Student: The target is a thioredoxin from Cocleimonas: MNKVAELDEFTIHEVLSDLDGIALVFFSGPHCASCHHLKSLLNTEFKKFVDHFHDFAAFEIKADKAAALVNEFGVFHLPSMYLYNDGEFHCELHAEAITRKLIEAIELALTKPAEEEP

The starting binder is a nanobody, numbered sequentially along its chain: QVQLVESGGGLVQAGGSLRLSCAASGFISSHQYGAWYRQAPGKEREWVAAIGPKGGSTRYADSVKGRFTISRDNAKNTVYLQMNSLKPEDTAVYYCNVIYINWSIGSTQYWGQGTQVTVSA

Structure prediction before any mutation:
Amino acid sequence: MNKVAELDEFTIHEVLSDLDGIALVFFSGPHCASCHHLKSLLNTEFKKFVDHFHDFAAFEIKADKAAALVNEFGVFHLPSMYLYNDGEFHCELHAEAITRKLIEAIELALTKPAEEEP
Amino acid sequence: QVQLVESGGGLVQAGGSLRLSCAASGFISSHQYGAWYRQAPGKEREWVAAIGPKGGSTRYADSVKGRFTISRDNAKNTVYLQMNSLKPEDTAVYYCNVIYINWSIGSTQYWGQGTQVTVSA
Repeated sequence: MNKVAELDEFTIHEVLSDLDGIALVFFSGPHCASCHHLKSLLNTEFKKFVDHFHDFAAFEIKADKAAALVNEFGVFHLPSMYLYNDGEFHCELHAEAITRKLIEAIELALTKPAEEEP
Repeated sequence: QVQLVESGGGLVQAGGSLRLSCAASGFISSHQYGAWYRQAPGKEREWVAAIGPKGGSTRYADSVKGRFTISRDNAKNTVYLQMNSLKPEDTAVYYCNVIYINWSIGSTQYWGQGTQVTVSA
């Protein structure tokens, strides 16, 4: 079962702005092996994120289909990860696609003030 | 498993009205995003309207503003598209897209199979 819904330039604002909790959003491409790994990890290990963060959701933006978002976020590498907290942009997230490392990175990011949205 | 059942399409004369429904069967989430897209023959699928989980946030493509209204009935797990003042250029297959957010199992996305809307001159 896919636990990572796809967003595009028409849906991202309505979906994210109404969420309470943590949202991890990543850009992917069809020929990006690390993107496929990240998506697979989020699907198979989803329970660990929920057990840790309570309200957690993950979303994918396909860079080859959402050029407007790629330009808006200034995406130049894949996967590119972004964190939203209670409907507000929080930061770009830099971490290895390993469950423990992602959780630690999200925890650390949430101790810091929100960055300016790209 | 969640299945989306679209209904309400059909043949209508220009200037007429139709109401599309997108009913979800199965699991119900407290955070449900809904949208309508359409695809005319030989054209790419285009976005029409979107509604947020609580029903207060709506957006429309410029081509349908003032004529179409998206709404939802959370008790029935249904998203609606009221289409007024229909024009022949509104002729298309209309698709429902729903994102369910369940804090225990994640965000899942479903597409309906589509319902035909044909607007005759």

Which site are we looking at?

Tutor: It takes in the target's N-terminal stretch, the helix around Glu14, the loop at Leu19 and Asp20, and the strand from Asp55 to Phe59. Every structure and outcome here is computed by comparing predicted interfaces, and none is measured.

Student: The starting design has no reliable pose, so Thr108 in CDR3 has no known partners. Does glutamine in place of Thr108 bring stronger binding?

Tutor: Yes, stronger binding is predicted, making this the running best. Gln108 rests against the target's Met1 and hydrogen-bonds to the Asn2 backbone. Its longer reach may help settle the loop.

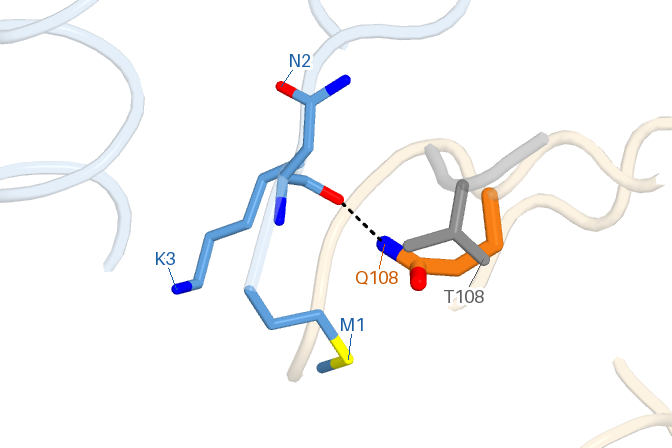
Glutamine in place of Thr108 near target Met1, Asn2 and Lys3, with the old side chain gray, the new one orange and the target blue. Only one of the repeated predictions is pictured each time, with dashes for its possible hydrogen bonds; some don't hold up in repeat predictions, and the text doesn't count them.

Student: Next come glutamate in place of Ile105 and phenylalanine in place of Ser107. Ile105 grazes the target's Lys3 and Phe46. Ser107 hydrogen-bonds to its backbone at Lys3, Ala5 and Ala58, and lies against Ala5 and Phe59. Which direction does binding move?

Tutor: Sharply downward in the prediction, with no dependable pose left. A ring may not fit where serine nestles, though the glutamate could also be responsible.

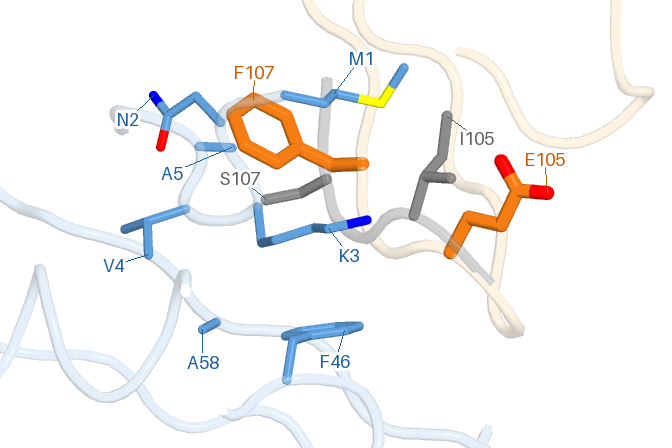
Phenylalanine in place of Ser107 and glutamate in place of Ile105, with target Lys3, Ala5, Phe46 and Ala58.

Student: Gly106 only brushes the target's Lys3 and Phe46. Is proline in place of Gly106 worth it?

Tutor: Probably not; binding is predicted to fall steeply, and the pose becomes uncertain. Proline restricts the backbone, and this loop may need a shape that glycine allows.

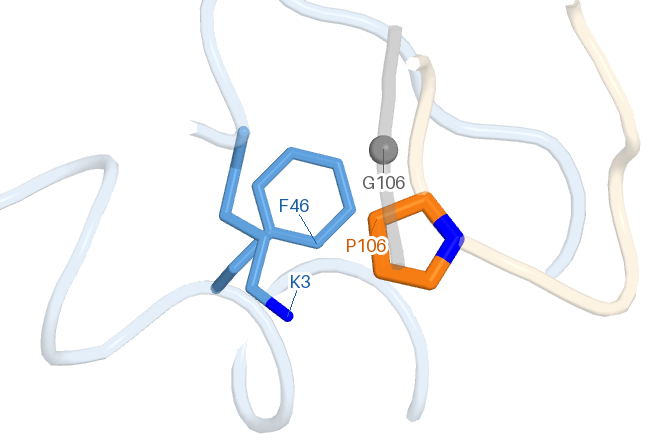
Proline in place of Gly106, with target Lys3 and Phe46.

Student: Take valine in place of Trp103 and tyrosine in place of Ser107. Trp103 covers the target's Leu19, Asp20, Asp55 and Phe56, while Ser107 makes those backbone bonds. Does this candidate beat the running best?

Tutor: No, modelled binding weakens greatly and no clear pose emerges. Losing tryptophan's broad surface or crowding position 107 could each explain it.

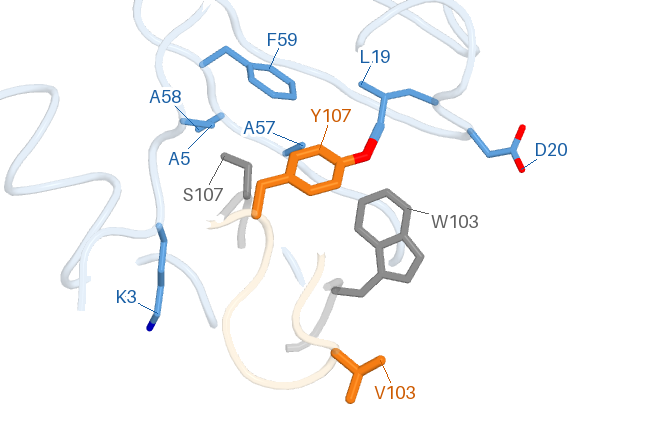
Tyrosine in place of Ser107 and valine in place of Trp103, with target Lys3, Ala5, Leu19, Asp20 and Phe59.

Student: In CDR2, Lys54 has no lasting contact, while Arg59 forms a salt bridge with the target's Glu14. Where does binding go with asparagine in place of Lys54 and tyrosine in place of Arg59?

Tutor: Far downward, by prediction, again without a trustworthy pose. Both edits remove positive charge facing an acidic surface, and the salt bridge seems the likelier loss.

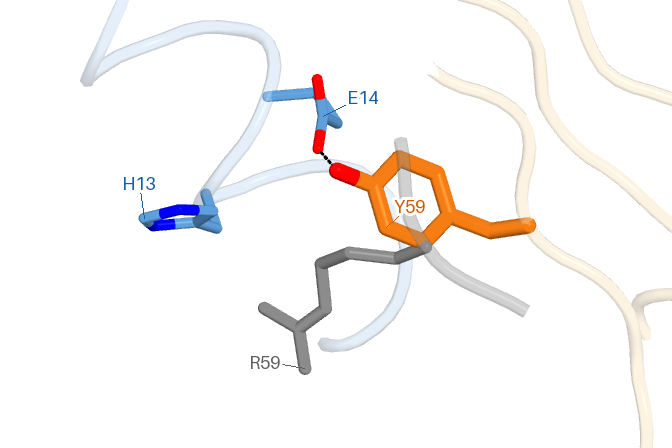
Tyrosine in place of Arg59, with target His13 and Glu14.

Student: How about proline in place of Ile51 and valine in place of Ile101? Ile51 has no steady partner, and Ile101 sits against the target's Leu19 and Phe59.

Tutor: Probably worthwhile: a gain in binding is predicted, and both edits carry forward. Pro51 meets the target's Glu14, and Val101 keeps both hydrophobic partners. The binder's Trp103 adds target Gly21, while its Pro53 leaves target Asp18. The loops may seat better, but neither edit can take sole credit.

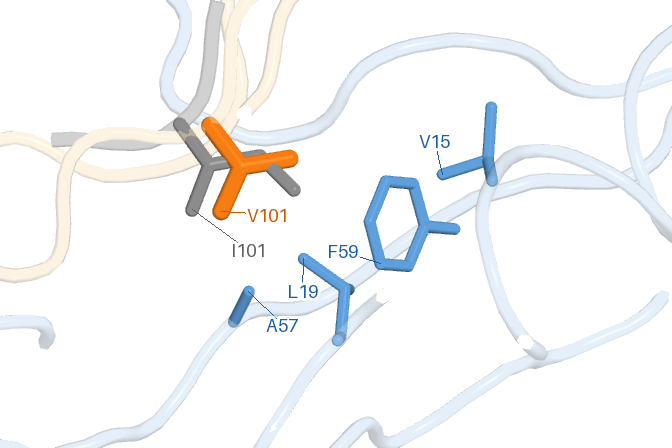
Valine in place of Ile101, with target Val15, Leu19, Ala57 and Phe59.

Student: Gly52 skims the target's Glu14, and Ser107 still bonds to the target backbone beside Phe59. Do phenylalanine in place of Gly52 and alanine in place of Ser107 strengthen binding?

Tutor: Yes, computed binding is stronger, so this becomes the running best. Phe52 finds no steady partner. Ala107 gives up serine's side-chain hydrogen bonds, but keeps the backbone pairing with target Lys3 and touches Ala5 and Phe59. The binder's Ile99 also reaches Ala5. A methyl group may suit this nonpolar spot, though Phe52 could help indirectly.

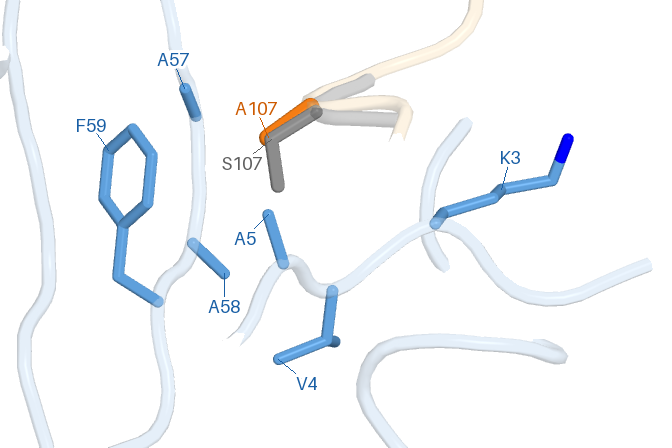
Alanine in place of Ser107, with target Lys3, Ala5, Ala58 and Phe59.

Student: His31 in CDR1 leans on the target's Leu19 and hydrogen-bonds to Asp20; Gly106 still brushes its Lys3 and Phe46. Which way does binding move with threonine in place of His31 and glutamate in place of Gly106?

Tutor: Steeply downward in the model, leaving no reliable pose. Threonine may be too short for histidine's role, or position 106 may again need glycine.

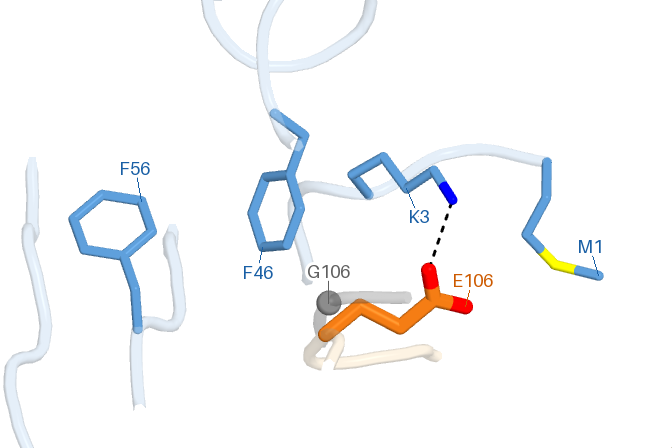
Glutamate in place of Gly106, with target Met1, Lys3, Phe46 and Phe56.

Student: Tyr33 contacts the target's Val15 and hydrogen-bonds to Asp18, while Ala107 lies by its Lys3, Ala5 and Phe59. Are glutamate in place of Tyr33 and arginine in place of Ala107 worth trying?

Tutor: Probably not; a large drop in binding is expected, and the pose is unresolved. Glu33 would face the like-charged Asp18, and Arg107 would bring bulk to a snug spot. Either could be enough.

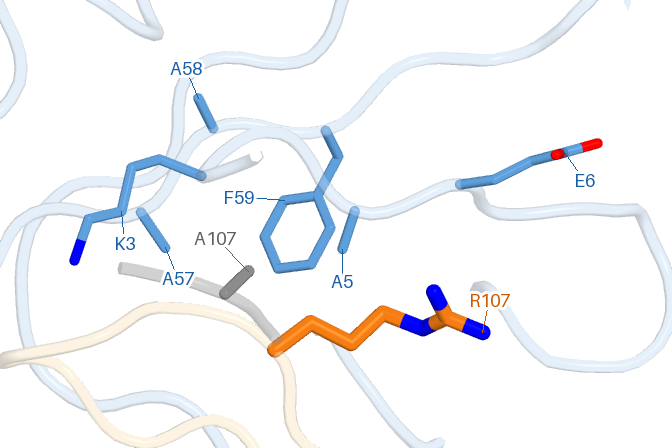
Arginine in place of Ala107, with target Lys3, Ala5, Ala58 and Phe59.

Student: Arg59 now just grazes the target's Glu9 and Phe10, and Ile99 rests on its Ala5. Do glycine in place of Arg59 and leucine in place of Ile99 improve on the running best?

Tutor: No, predicted binding weakens greatly. Leu99 keeps Ala5 and adds the target's Val15, but Gly59 holds nothing and the binder's Pro51 loses target Glu14. Arginine's charge may matter even with light contact, although the leucine cannot be cleared.

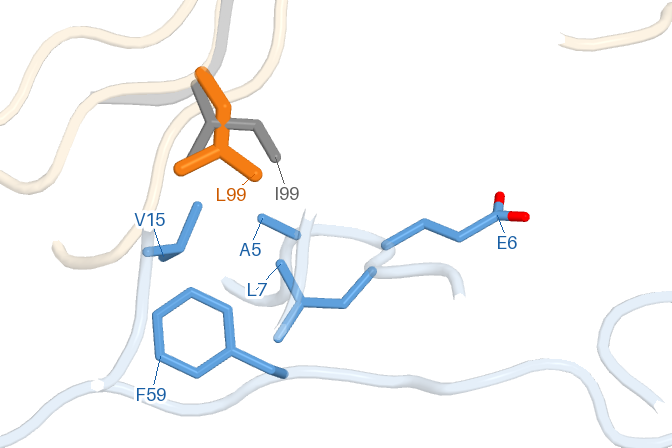
Leucine in place of Ile99, with target Ala5, Leu7, Val15 and Phe59.

Student: Pro53 lightly touches the target's Glu14, and Gln108 bonds to its Asn2 backbone. What direction does binding take with asparagine in place of Pro53 and glycine in place of Gln108?

Tutor: Upward, the model predicts, and both edits stay. Asn53 settles against Glu14, while Gly108 only skims target Ala5. The binder's Ile99 shifts from Ala5 to target Leu7, Thr11 and Val15, and its Gln109 loses target Ala5 and Glu6. Better seating along the helix may outweigh the lost hydrogen bonds.

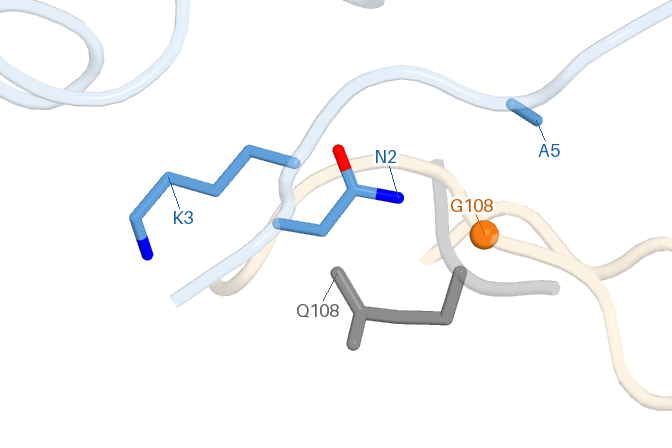
Glycine in place of Gln108, with target Asn2, Lys3 and Ala5.

Student: Consider isoleucine in place of Phe52, which hardly touches the target's Glu14, and arginine in place of Lys54, which now rests on its Asp18. Worth it?

Tutor: Probably, yes. Binding is predicted to rise, giving a new running best. Ile52 has no steady contact, but Arg54 forms salt bridges with target Asp18 and Asp20, plus hydrogen bonds involving the backbone at Asp18. The binder's Asn53 gains target Ser17 and Asp18, and its Tyr33 gains Leu19, though Ile99 loses Leu7. Arginine's broad charged tip plausibly suits the paired aspartates, but its effect is not isolated.

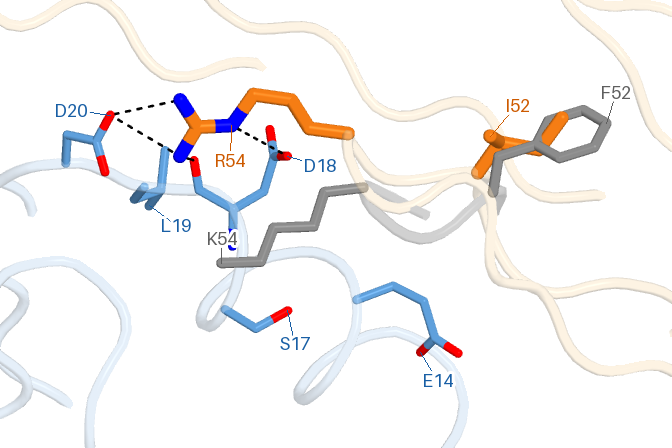
Arginine in place of Lys54 and isoleucine in place of Phe52, with target Glu14, Ser17, Asp18 and Asp20.

Student: Tyr33 contacts the target's Val15, Asp18 and Leu19, hydrogen-bonding to Asp18. Ile105 bonds through its backbone to target Lys3. Do phenylalanine in place of Tyr33 and valine in place of Ile105 give stronger binding?

Tutor: No, computed binding weakens. Val105 keeps its bond. Phe33 keeps the packing and adds target Glu14, but cannot hydrogen-bond to Asp18, and the binder's Asn53 loses Ser17 and Asp18. That suggests the tyrosine hydroxyl helps organize this polar patch.

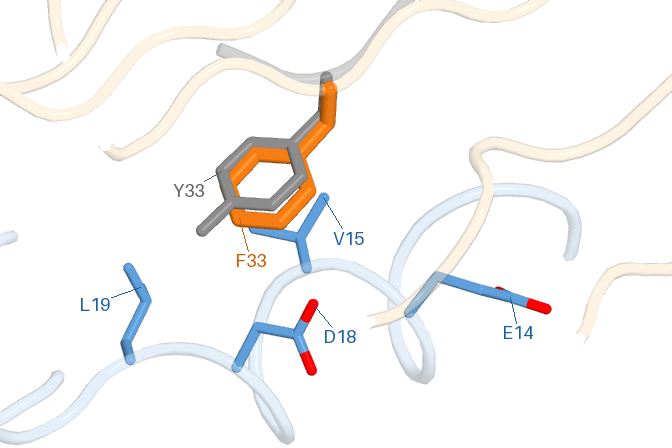
Phenylalanine in place of Tyr33, with target Glu14, Val15, Asp18 and Leu19.

Student: Val101 sits against the target's Leu19 and Phe59. Which way does binding move with leucine in place of Val101?

Tutor: Far downward in the prediction. Leu101 keeps both partners, and the binder's Gln109 gains a bond to the target's Glu6 backbone. But Tyr33, Ile99 and Trp103 lose target Leu19, Thr11 and Asp20, respectively. Valine and isoleucine both branch near the backbone; leucine branches farther out and may push its neighbours away.

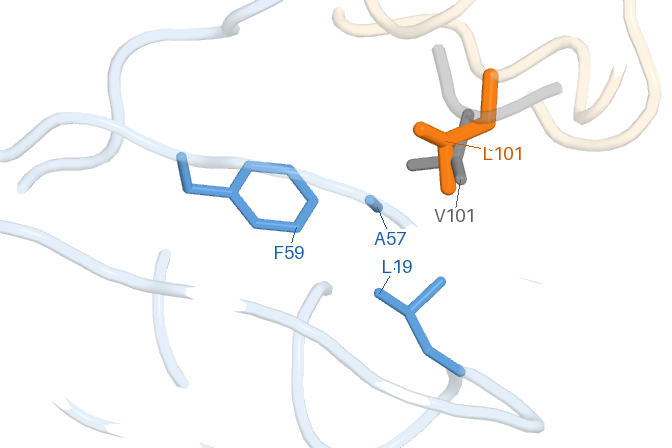
Leucine in place of Val101, with target Leu19, Ala57 and Phe59.

Student: His31 now simply leans on the target's Leu19. Is isoleucine in place of His31 worthwhile?

Tutor: Probably not; predicted binding falls sharply. Ile31 makes no lasting contact. The binder's Tyr33 loses Leu19, while Asn53 and Arg59 lose hydrogen bonds to target Ser17 and Glu9. Histidine's flat, polar ring may fit beside this acidic loop better than a branched chain does.

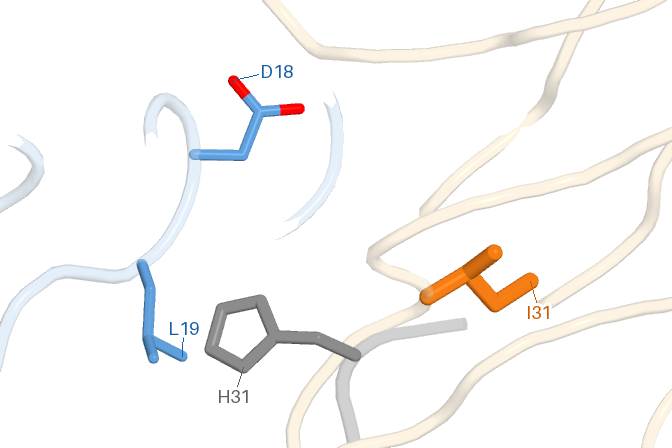
Isoleucine in place of His31, with target Asp18 and Leu19.

Student: Ala35 just reaches the target's Thr11. Does proline in place of Ala35 strengthen binding?

Tutor: No, weaker binding is predicted. Pro35 presses on Thr11 and the binder's Ile99 regains target Leu7, but Trp103 loses target Asp20 and Gln109 loses Glu6. Proline may distort the strand supporting these loops.

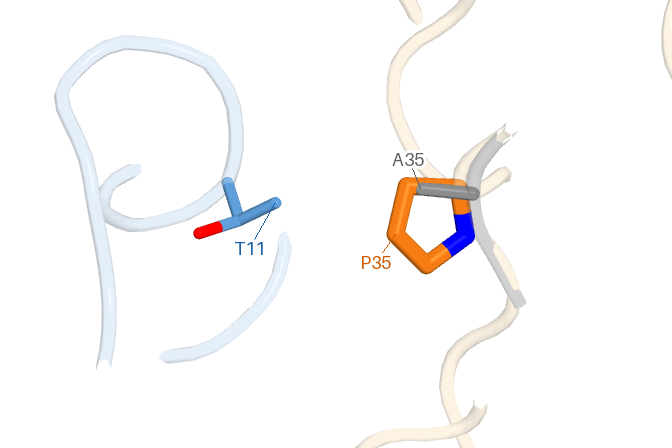
Proline in place of Ala35, with target Thr11.

Student: Which design comes out best overall?

Tutor: The candidate that introduced Ile52 and Arg54, which also carries Pro51, Asn53, Val101, Ala107 and Gly108. Its interface is confidently modelled, with predicted binding far better than at the start: QVQLVESGGGLVQAGGSLRLSCAASGFISSHQYGAWYRQAPGKEREWVAAPINRGGSTRYADSVKGRFTISRDNAKNTVYLQMNSLKPEDTAVYYCNVIYVNWSIGAGQYWGQGTQVTVSA

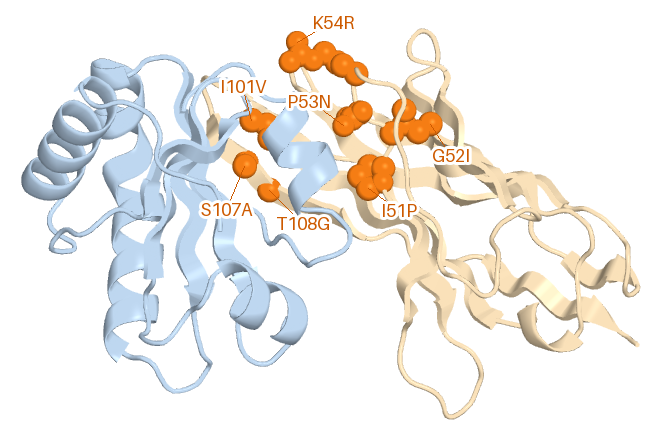
The whole final complex, with the target pale blue, the binder pale orange and side chains that differ from the start as orange spheres.

Student: So what does this target want from a binder?

Tutor: Around its Leu19 and Phe59, the predictions favor closely fitted nonpolar groups: compact valine at binder position 101, broad tryptophan at 103 and small alanine at 107. Histidine at 31 flanks Leu19, and Ile99 meets the target's Thr11. The binder's backbone at 105 and 107 bonds to the target's N-terminal stretch, with glycine preferred between them.

For the target's acidic face, they favor positive charge and hydrogen-bond donors: Arg54 for Asp18 and Asp20, Arg59 for Glu14, Tyr33 for Asp18 and Asn53 for Ser17. The framework adds Tyr37 at target Asp8 and Trp47 at Phe10.

Single edits argue against proline at binder positions 35 and 106, leucine at 101 and isoleucine at 31. Paired edits argue, less firmly, against bulk at 107 and against giving up Trp103, Arg59 or the hydroxyl of Tyr33.